Mutating a nanobody against a bacterial GMP/IMP nucleotidase

A glutamate projects from a helix of the target, a bacterial GMP/IMP nucleotidase, and the starting nanobody curls the backbone of its CDR2 loop around it. Every structure and every effect on binding described here comes from computation, not experiment.

The target sequence is: MQINWNEIDTVLLDMDGTLLDRHFDDHFWLEHLPKRFAAKNGIALDAAKEKLYAMFRSQENTLNWTDLDYWSEQVGLDIPMLKLEIEHLIAVHPDVIEFLGFLRSSGKTVHLVTNAHGKTLSLKMKKTRLGPYFDEIISAHDLGLPKEEGAFWGELQKKIPYDPARTMLGEDSETNLRTADEYGIKHLIYISAPNSQLPPKPSERFISVRTFGELF

The starting nanobody is: EVQLVESGGGTVQPGGSLRLSCEVSGTISNVYLMGWDRQAPGKQRELVATIGLLGATVYADSVKGRFAISRDKDKNTVYLEMNNLKPEDTAVYYCDVYELEDGTYEGHKSWGQGTQVTVSS

Backbone model:
């Protein structure tokens, strides 16, 4: 697959599933938190999972989805502290560091743009030390709306200048790529292998790569 | 592959009641949550209520205390009892199911064609 890098001045990159292995996040929300919730409430693990998954479903596509203060309140547990218990699962995807180095040496403006809550973002940047590769790091929580809402990209543009026609977006969410596409971001790349424990799933709509190594 | 058949919609005056039902059939070995979404004209589809196989329930704030979700364990049927209906409850109501996927959560997988609920004076 070929990218004409001469057409790109700005690169916007999602964090979880795109640069970082989503296994940490999936394991935390689907396994680790339910174990602690079951113990706290004196219920069977299966019952805890069912309750939590129903609660998660109710918050899809909202800022609450990634809000660690919201979830700490809802489940009665210190979510940031529980994430620390499994921080060893936080990992950078293959080829990401090399790709970020390529972007910097090519003179591109590179921003991290994530729905992640600031507490998650702080943990992951400390653990991975990726911060220096980015010109700006933007959380959706700072803008007040998630990437799933089409207005997100315009609010982003008010905060950090970018030309949609000369911008690449890397994402592991087809919904976020669709809202970006509708806004006019020209170069859309889907990450087909967001979780190292699961098989790749390419997009039928967007150009897909398993790793960023396929682009340079 | 699951198939969903909703019934029980209709027109009712404010303060009235309706009971929706949804029969779920087909290959349902992976079904984990069943529920109801609704979509009013010009609005986004929203969760109304969901129920798990073990009985966990979640309700949208706008319907708490007025709606009750339940299921018949023997028939794979889910019910929504709607009481004290208001004009803002007017919408197409969709039965939905969520199926488990390999170690990840991905919203709901299937839903029916919907049943109209109209609350008008």
């Amino acid at each position: 697959m070929q990218i004409n890098w001469n057409e790109i001045d700005t690169v916007l990159l999602d964090m979880d599933g795109t640069l970082l292995d989503r296994h940490f996040d999936d394991h935390f929300w689907l396994e680790h938190l339910p174990k602690r919730f079951a113990a706290k409430n004196g219920i069977a693990l299966d019952a805890a999972k069912e309750k939590l998954y129903a609660m998660f479903r109710s918050q899809e596509n909202t800022l609450n989805w990634t809000d660690l203060d919201y979830w700490s309140e809802q489940v009665g547990l210190d979510i940031p502290m529980l994430k620390l218990e499994i921080e060893h699962l936080i990992a950078v995807h293959p080829d990401v560091i090399e790709f970020l180095g390529f972007l910097r040496s090519s003179g591109k403006t590179v921003h991290l743009v994530t729905n992640a809550h600031g507490k998650t973002l702080s943990l992951k940047m400390k653990k991975t030390r990726l911060g220096p590769y980015f010109d700006e790091i933007i959380s959706a929580h700072d803008l007040g709306l998630p990437k799933e809402e089409g207005a997100f990209w315009g609010e982003l543009q008010k905060k950090i200048p970018y030309d949609p026609a000369r911008t690449m977006l890397g994402e592991d969410s087809e919904t976020n790529l669709r809202t970006a596409d509708e806004y006019g971001i020209k170069h859309l790349i889907y990450i087909s292998a967001p979780n190292s424990q699961l098989p790749p799933k390419p997009s039928e709509r967007f150009i897909s790569v398993r790793t960023f190594g396929e682009l340079f | 592959e699951v198939q969903l058949v909703e019934s029980g919609g209709g027109t009712v005056q404010p303060g009235g009641s309706l009971r929706l039902s949804c029969e779920v059939s087909g290959t349902i070995s992976n079904v984990y949550l069943m529920g109801w979404d609704r979509q009013a004209p010009g609005k986004q589809r929203e969760l109304v209520a969901t129920i798990g196989l073990l009985g966990a329930t979640v309700y949208a704030d706008s319907v708490k205390g007025r709606f009750a979700i339940s299921r018949d364990k023997d028939k794979n049927t889910v019910y929504l009892e709607m009481n004290n209906l208001k004009p803002e409850d007017t919408a197409v109501y969709y039965c939905d199911v969520y199926e488990l996927e390999d170690g990840t959560y991905e919203g709901h997988k299937s839903w029916g064609q919907g049943t109209q609920v109209t609350v008008s004076s």

Residues are numbered sequentially along each chain, not by an antibody scheme. The glutamate is target E50, which hydrogen bonds to the backbone of binder residues 53 to 56. Farther along the helix, target R57 forms salt bridges with binder D37 and D96, while CDR3 reaches toward target W65. The starting design is the first running best.

Round 1 makes L54R/L100F. Binder L54 in CDR2 rests against target D46 and E50, while L100 in CDR3 has no steady partner. For this variant, the interface is predicted to bind far worse. No reliable bound arrangement emerges, so contacts cannot show which mutation is responsible.

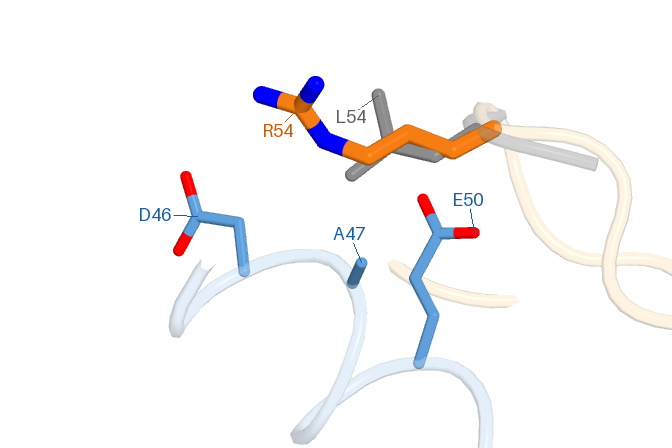
Binder L54R is shown near target D46, A47 and E50, with the old side chain gray, the new one orange and target residues blue. Each close-up shows one of several predicted models, with close polar atoms joined by dashes; the discussion ignores those that don't recur across predictions.

Round 2 makes L54R/Y98R, replacing the same leucine along with a CDR3 tyrosine that has no lasting target contact. With both in place, predicted binding is weaker than for the running best. Binder R54 forms a salt bridge with target D46, and R98 forms one with target E60 while lying against the like charge of target R57. The nanobody also shifts, separating its Y32 from target E50 and its A56 from target K51. These losses may outweigh the new charge pairs.

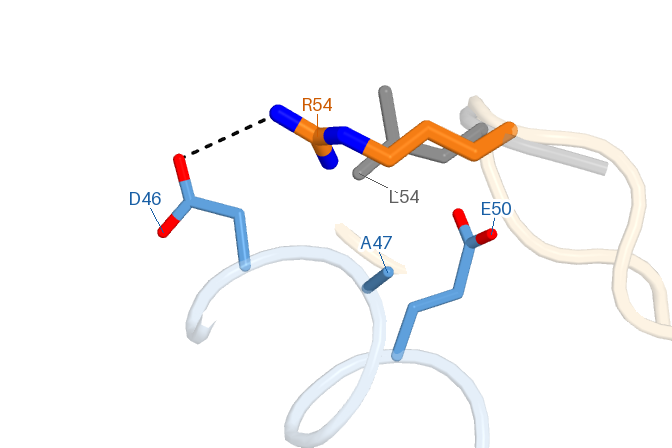
Binder L54R is shown with target D46, A47 and E50.

Round 3 makes T50S/L53I in CDR2. Binder T50 lies against target A54, and L53 bonds to target E50 through its backbone. Set against the running best, this variant is computed to be a far weaker binder. Although both mutations are conservative, the complex cannot be modelled with confidence, and the cause remains open.

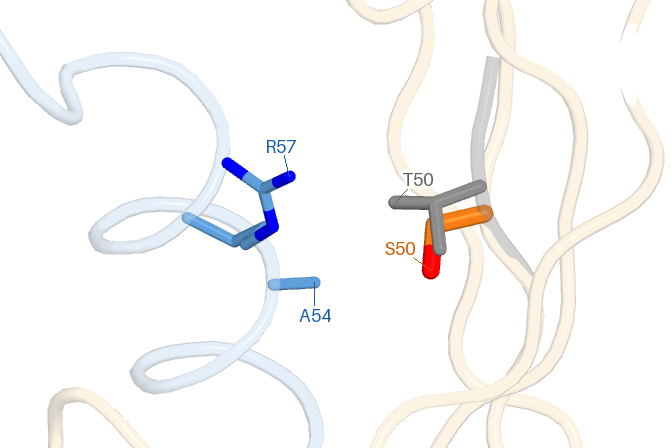
Binder T50S is shown with target A54 and R57.

Round 4 makes T104D, at a CDR3 threonine that only grazes target R22, D26, L30 and L198. With this mutation, the nanobody is expected to bind less strongly. The aspartate brushes L198 alone. Elsewhere, binder T57 loses its backbone hydrogen bond to target K51, and binder E101 its salt bridge to target K201, suggesting that the added charge disturbs how the loops sit.

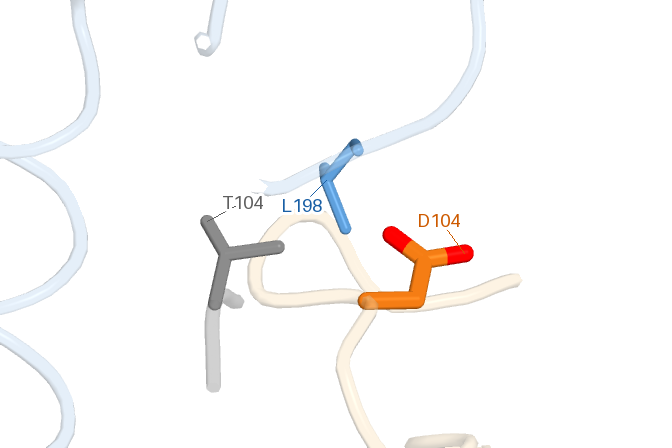
Binder T104D is shown near target L198, with the old binder laid onto the new pose.

Round 5 makes Y105R, at a CDR3 tyrosine that leans on target R57 and W65. For this variant, the modelled interface binds far better. The arginine lies against target W29, F56 and W65 and hydrogen bonds to the backbone of W65. Its long chain and flat, positive tip probably suit these aromatic rings while reaching a backbone oxygen. The gain comes even though binder Y32 loses its hydrogen bond to target E50, and binder E101 its bridge to target K201. Y105R is carried forward.

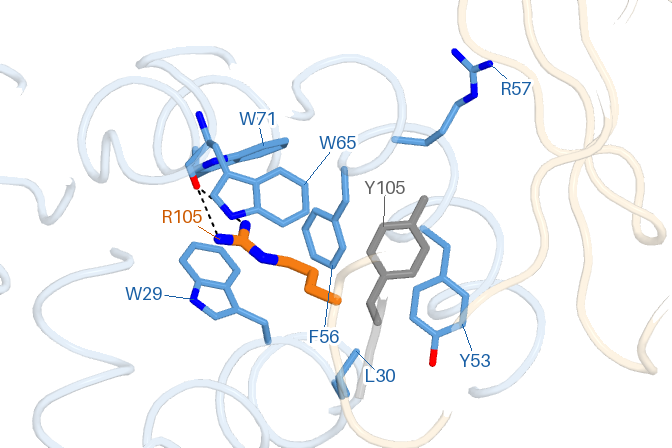
Binder Y105R is shown among target W29, L30, Y53, F56, R57, W65 and W71.

Round 6 makes L54R/R105I, changing the leucine beside target D46 and the arginine among the aromatic rings. With these in place, predicted binding is far weaker than for the running best. Binder R54 again pairs with D46. I105 contacts target L30, Y53, F56 and W65, and its backbone bonds to target D26, but it reaches neither W29 nor the W65 backbone. Hydrophobic contact may be a poor substitute for the arginine tip, although L54R could share the blame.

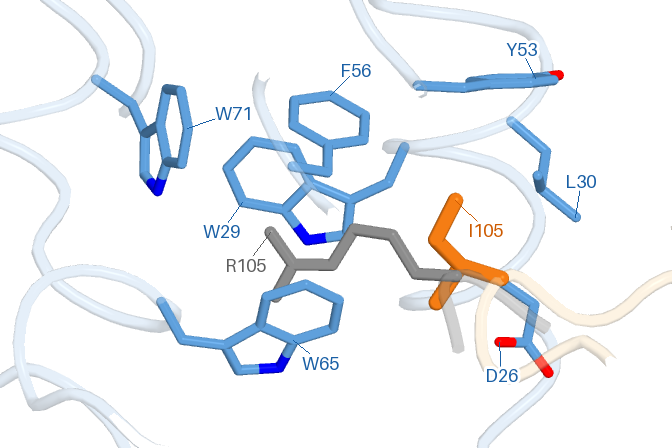
Binder R105I is shown among target D26, W29, L30, Y53, F56, W65 and W71.

Round 7 makes Y98R alone. In the running best, binder Y98 now touches target R57 and E60 and hydrogen bonds to the latter. The variant is predicted to be a roughly equivalent binder. R98 forms a salt bridge with E60, but it sits close to the positive R57, and binder T57 loses its backbone bond to target K51. Gain and cost plausibly cancel, and the running best stays unchanged.

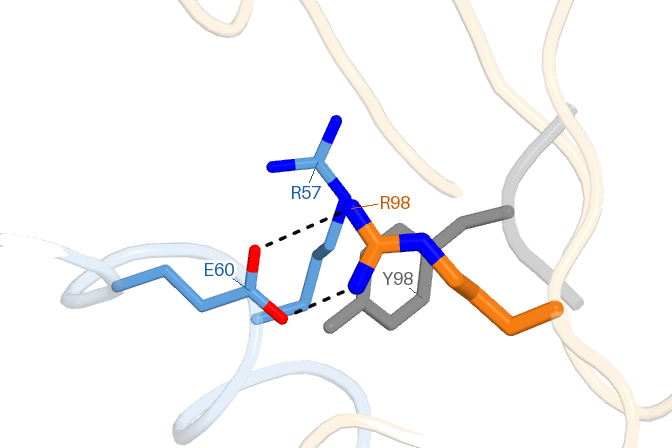
Binder Y98R is shown with target R57 and E60.

Round 8 makes Y98R/L100F, combining that tyrosine replacement with a change to binder L100, which now rests on target Y53. So mutated, the nanobody is expected to bind more strongly. R98 behaves as before and F100 lies against Y53, while binder A56 and T57 lose hold of target K51. Because Y98R alone makes little difference, the gain points to the phenylalanine, at least alongside R98. Its ring may fit Y53 better than leucine does, an opportunity perhaps absent in round 1, when position 100 starts without a steady partner. The running best now carries Y98R/L100F/Y105R.

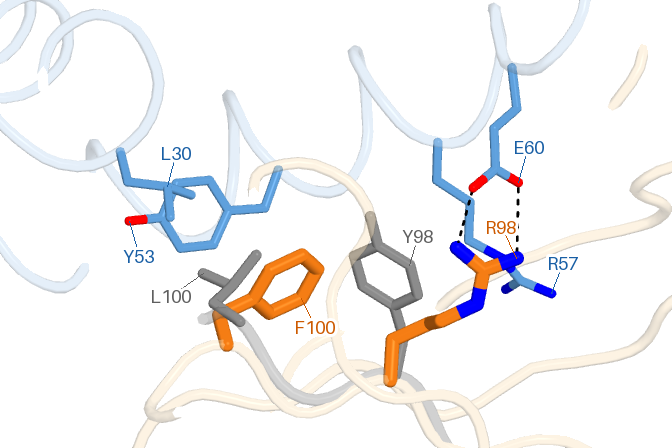
Binder Y98R and L100F are shown with target L30, Y53, R57 and E60, with the old binder laid onto the new pose.

Round 9 makes V31I/D102A. Binder V31 in CDR1 contacts target Y53, and D102 in CDR3 skims target L198. For this variant, the interface is computed to bind far worse. I31 has no stable contact, binder Y32 meets Y53 instead, and A102 still only skims L198. The larger isoleucine may fit poorly, or removing the aspartate may alter CDR3; the two effects cannot be separated.

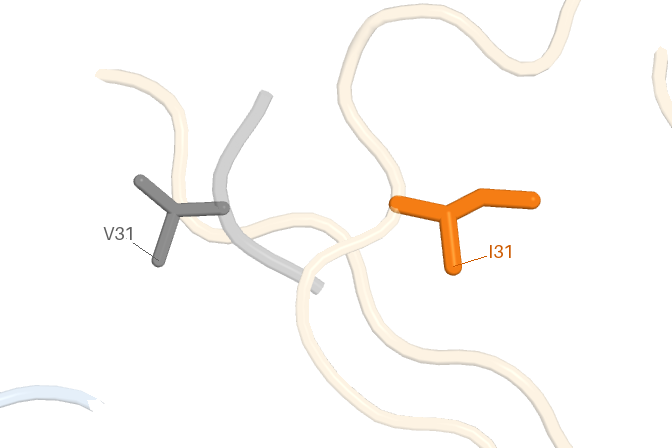
Binder V31I is shown with the old binder laid onto the new pose and no target residue near enough to draw.

Round 10 makes L53I/R105H. Binder L53 offers its backbone to target E50, while R105 holds its aromatic contacts and now also bonds through its backbone to target D26. With these mutations in place, modelled binding is weaker than for the running best. I53 keeps the bond to E50. H105 hydrogen bonds to D26 and touches target D25, W29, L30 and W65, but misses F56 and the W65 backbone. Histidine may be too short, though L53I could contribute. Binder V31 also leaves target Y53, and new contacts, including a salt bridge from binder E106 to target R22, do not compensate.

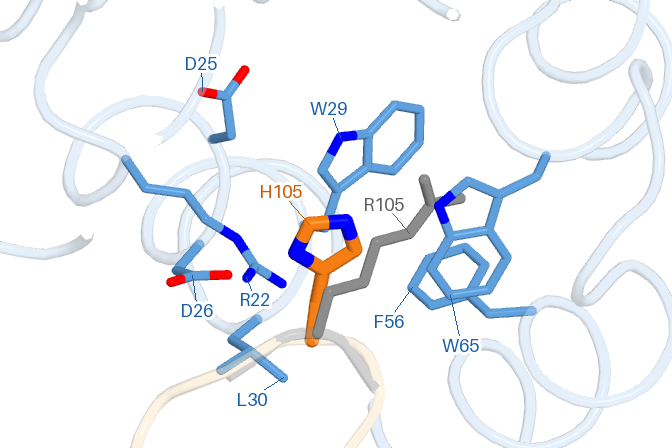
Binder R105H is shown among target R22, D25, D26, W29, L30, F56 and W65.

Round 11 makes D96E/R105Q, lengthening the aspartate paired with target R57 and replacing the arginine beside target W29, F56 and W65. Set against the running best, this variant is predicted to be a far weaker binder. It yields no dependable model of the complex, so the loss cannot be traced to either position.

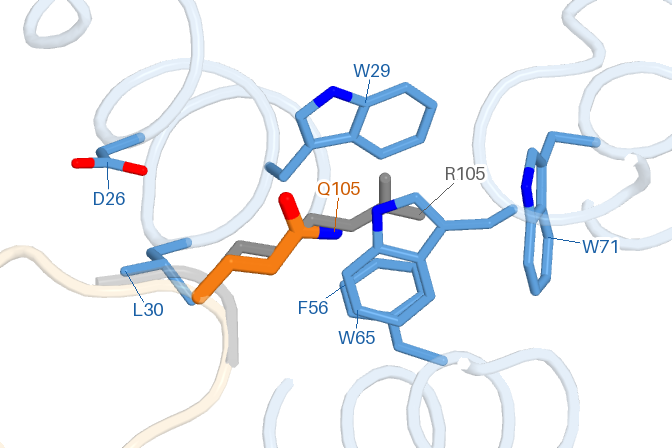
Binder R105Q is shown among target D26, W29, L30, F56, W65 and W71.

Round 12 makes A56T, at a CDR2 alanine that touches target E50 and bonds to it through the backbone. With this mutation, the nanobody is expected to bind about as strongly. Threonine keeps those contacts, adds a side-chain hydrogen bond to E50 and reaches target K51. The new bond may merely replace one to water. The mutation is not kept.

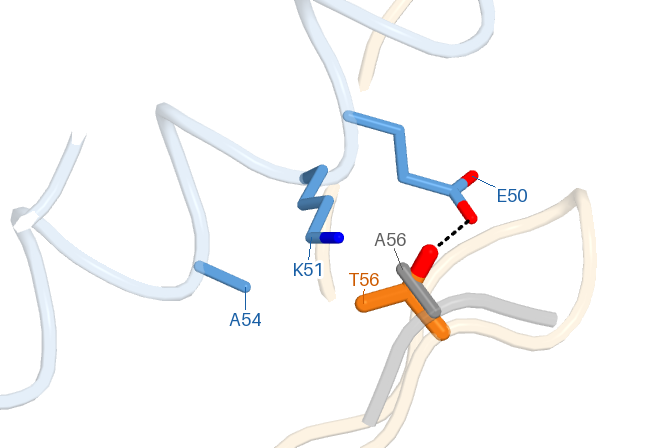
Binder A56T is shown with target E50, K51 and A54.

Round 13 makes G103P, at a CDR3 glycine in glancing contact with target D26, L30, N195 and L198. For this variant, the predicted interface binds far worse. Proline settles against L30, and binder Y32 replaces V31 at target Y53. Glycine permits backbone angles that proline forbids, so the loop probably loses a useful shape.

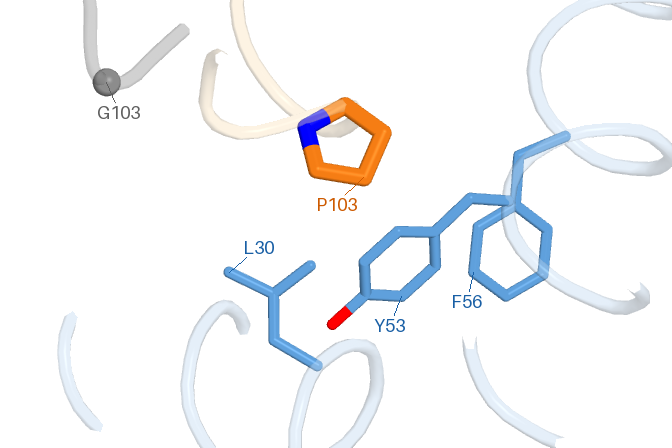
Binder G103P is shown with target L30, Y53 and F56, with the old binder laid onto the new pose.

Round 14 makes R105P, replacing the arginine that links target D26 and the aromatic rings. With it in place, computed binding is far weaker than for the running best. Proline touches target L30 and W65 but gives up W29, F56 and the hydrogen bonds to D26 and W65. Its short ring and lack of any hydrogen bond donor likely explain the loss.

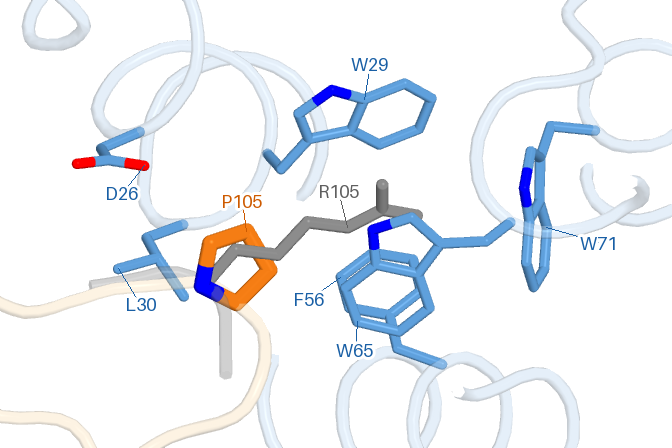
Binder R105P is shown among target D26, W29, L30, F56, W65 and W71.

Round 15 makes T50E/L53R. Binder T50 sits against target A54, and the L53 backbone bonds to target E50. Compared with the running best, this variant is predicted to be a far weaker binder. R53 keeps the backbone bond, while the new glutamate trades A54 for a salt bridge with target R57. Binder Y32 again replaces V31 at target Y53. Since binder D37 and D96 already engage R57, another acid may crowd them, but neither mutation is tested alone.

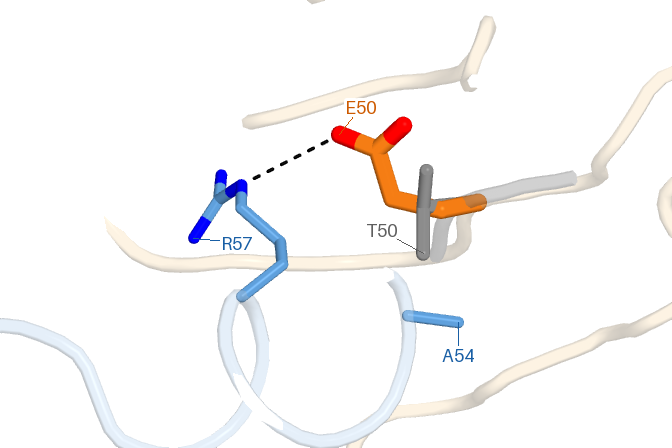
Binder T50E is shown with target A54 and R57.

The best design overall is Y98R/L100F/Y105R, from round 8. Its interface is modelled with confidence, and it is predicted to bind far better than the starting nanobody.

Its sequence is: EVQLVESGGGTVQPGGSLRLSCEVSGTISNVYLMGWDRQAPGKQRELVATIGLLGATVYADSVKGRFAISRDKDKNTVYLEMNNLKPEDTAVYYCDVREFEDGTREGHKSWGQGTQVTVSS

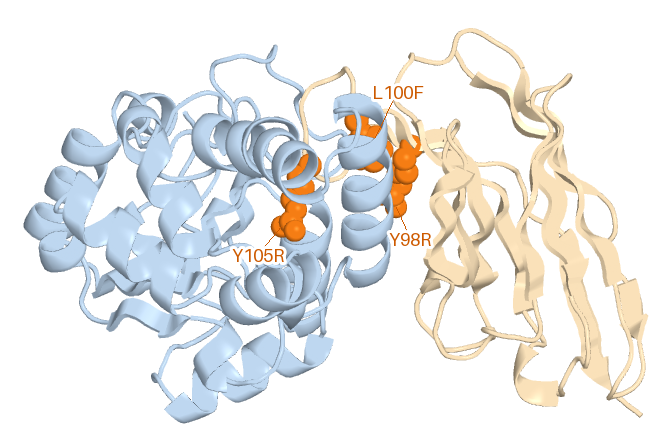
The whole final complex is shown with the target pale blue, the binder pale orange and the side chains that differ from the start as orange spheres.

The predictions favor, above all, arginine at binder position 105, long enough to lie against target W29, F56 and W65 and able to hydrogen bond to the W65 backbone. They also favor phenylalanine at 100, which shares target Y53 with binder V31, while arginine at 98 and threonine at 56 are merely tolerated. The best model retains the CDR2 backbone around target E50, a compact threonine at 50 against target A54, and aspartates at 37 and 96 facing target R57.

The predictions disfavor proline at 103 or 105 and aspartate at 104. Arginine at 54 and the changes at 31, 50, 53, 96 and 102 also deserve caution, although they appear only in paired mutations. On this target, an added salt bridge or hydrogen bond is not by itself a reason to expect stronger binding.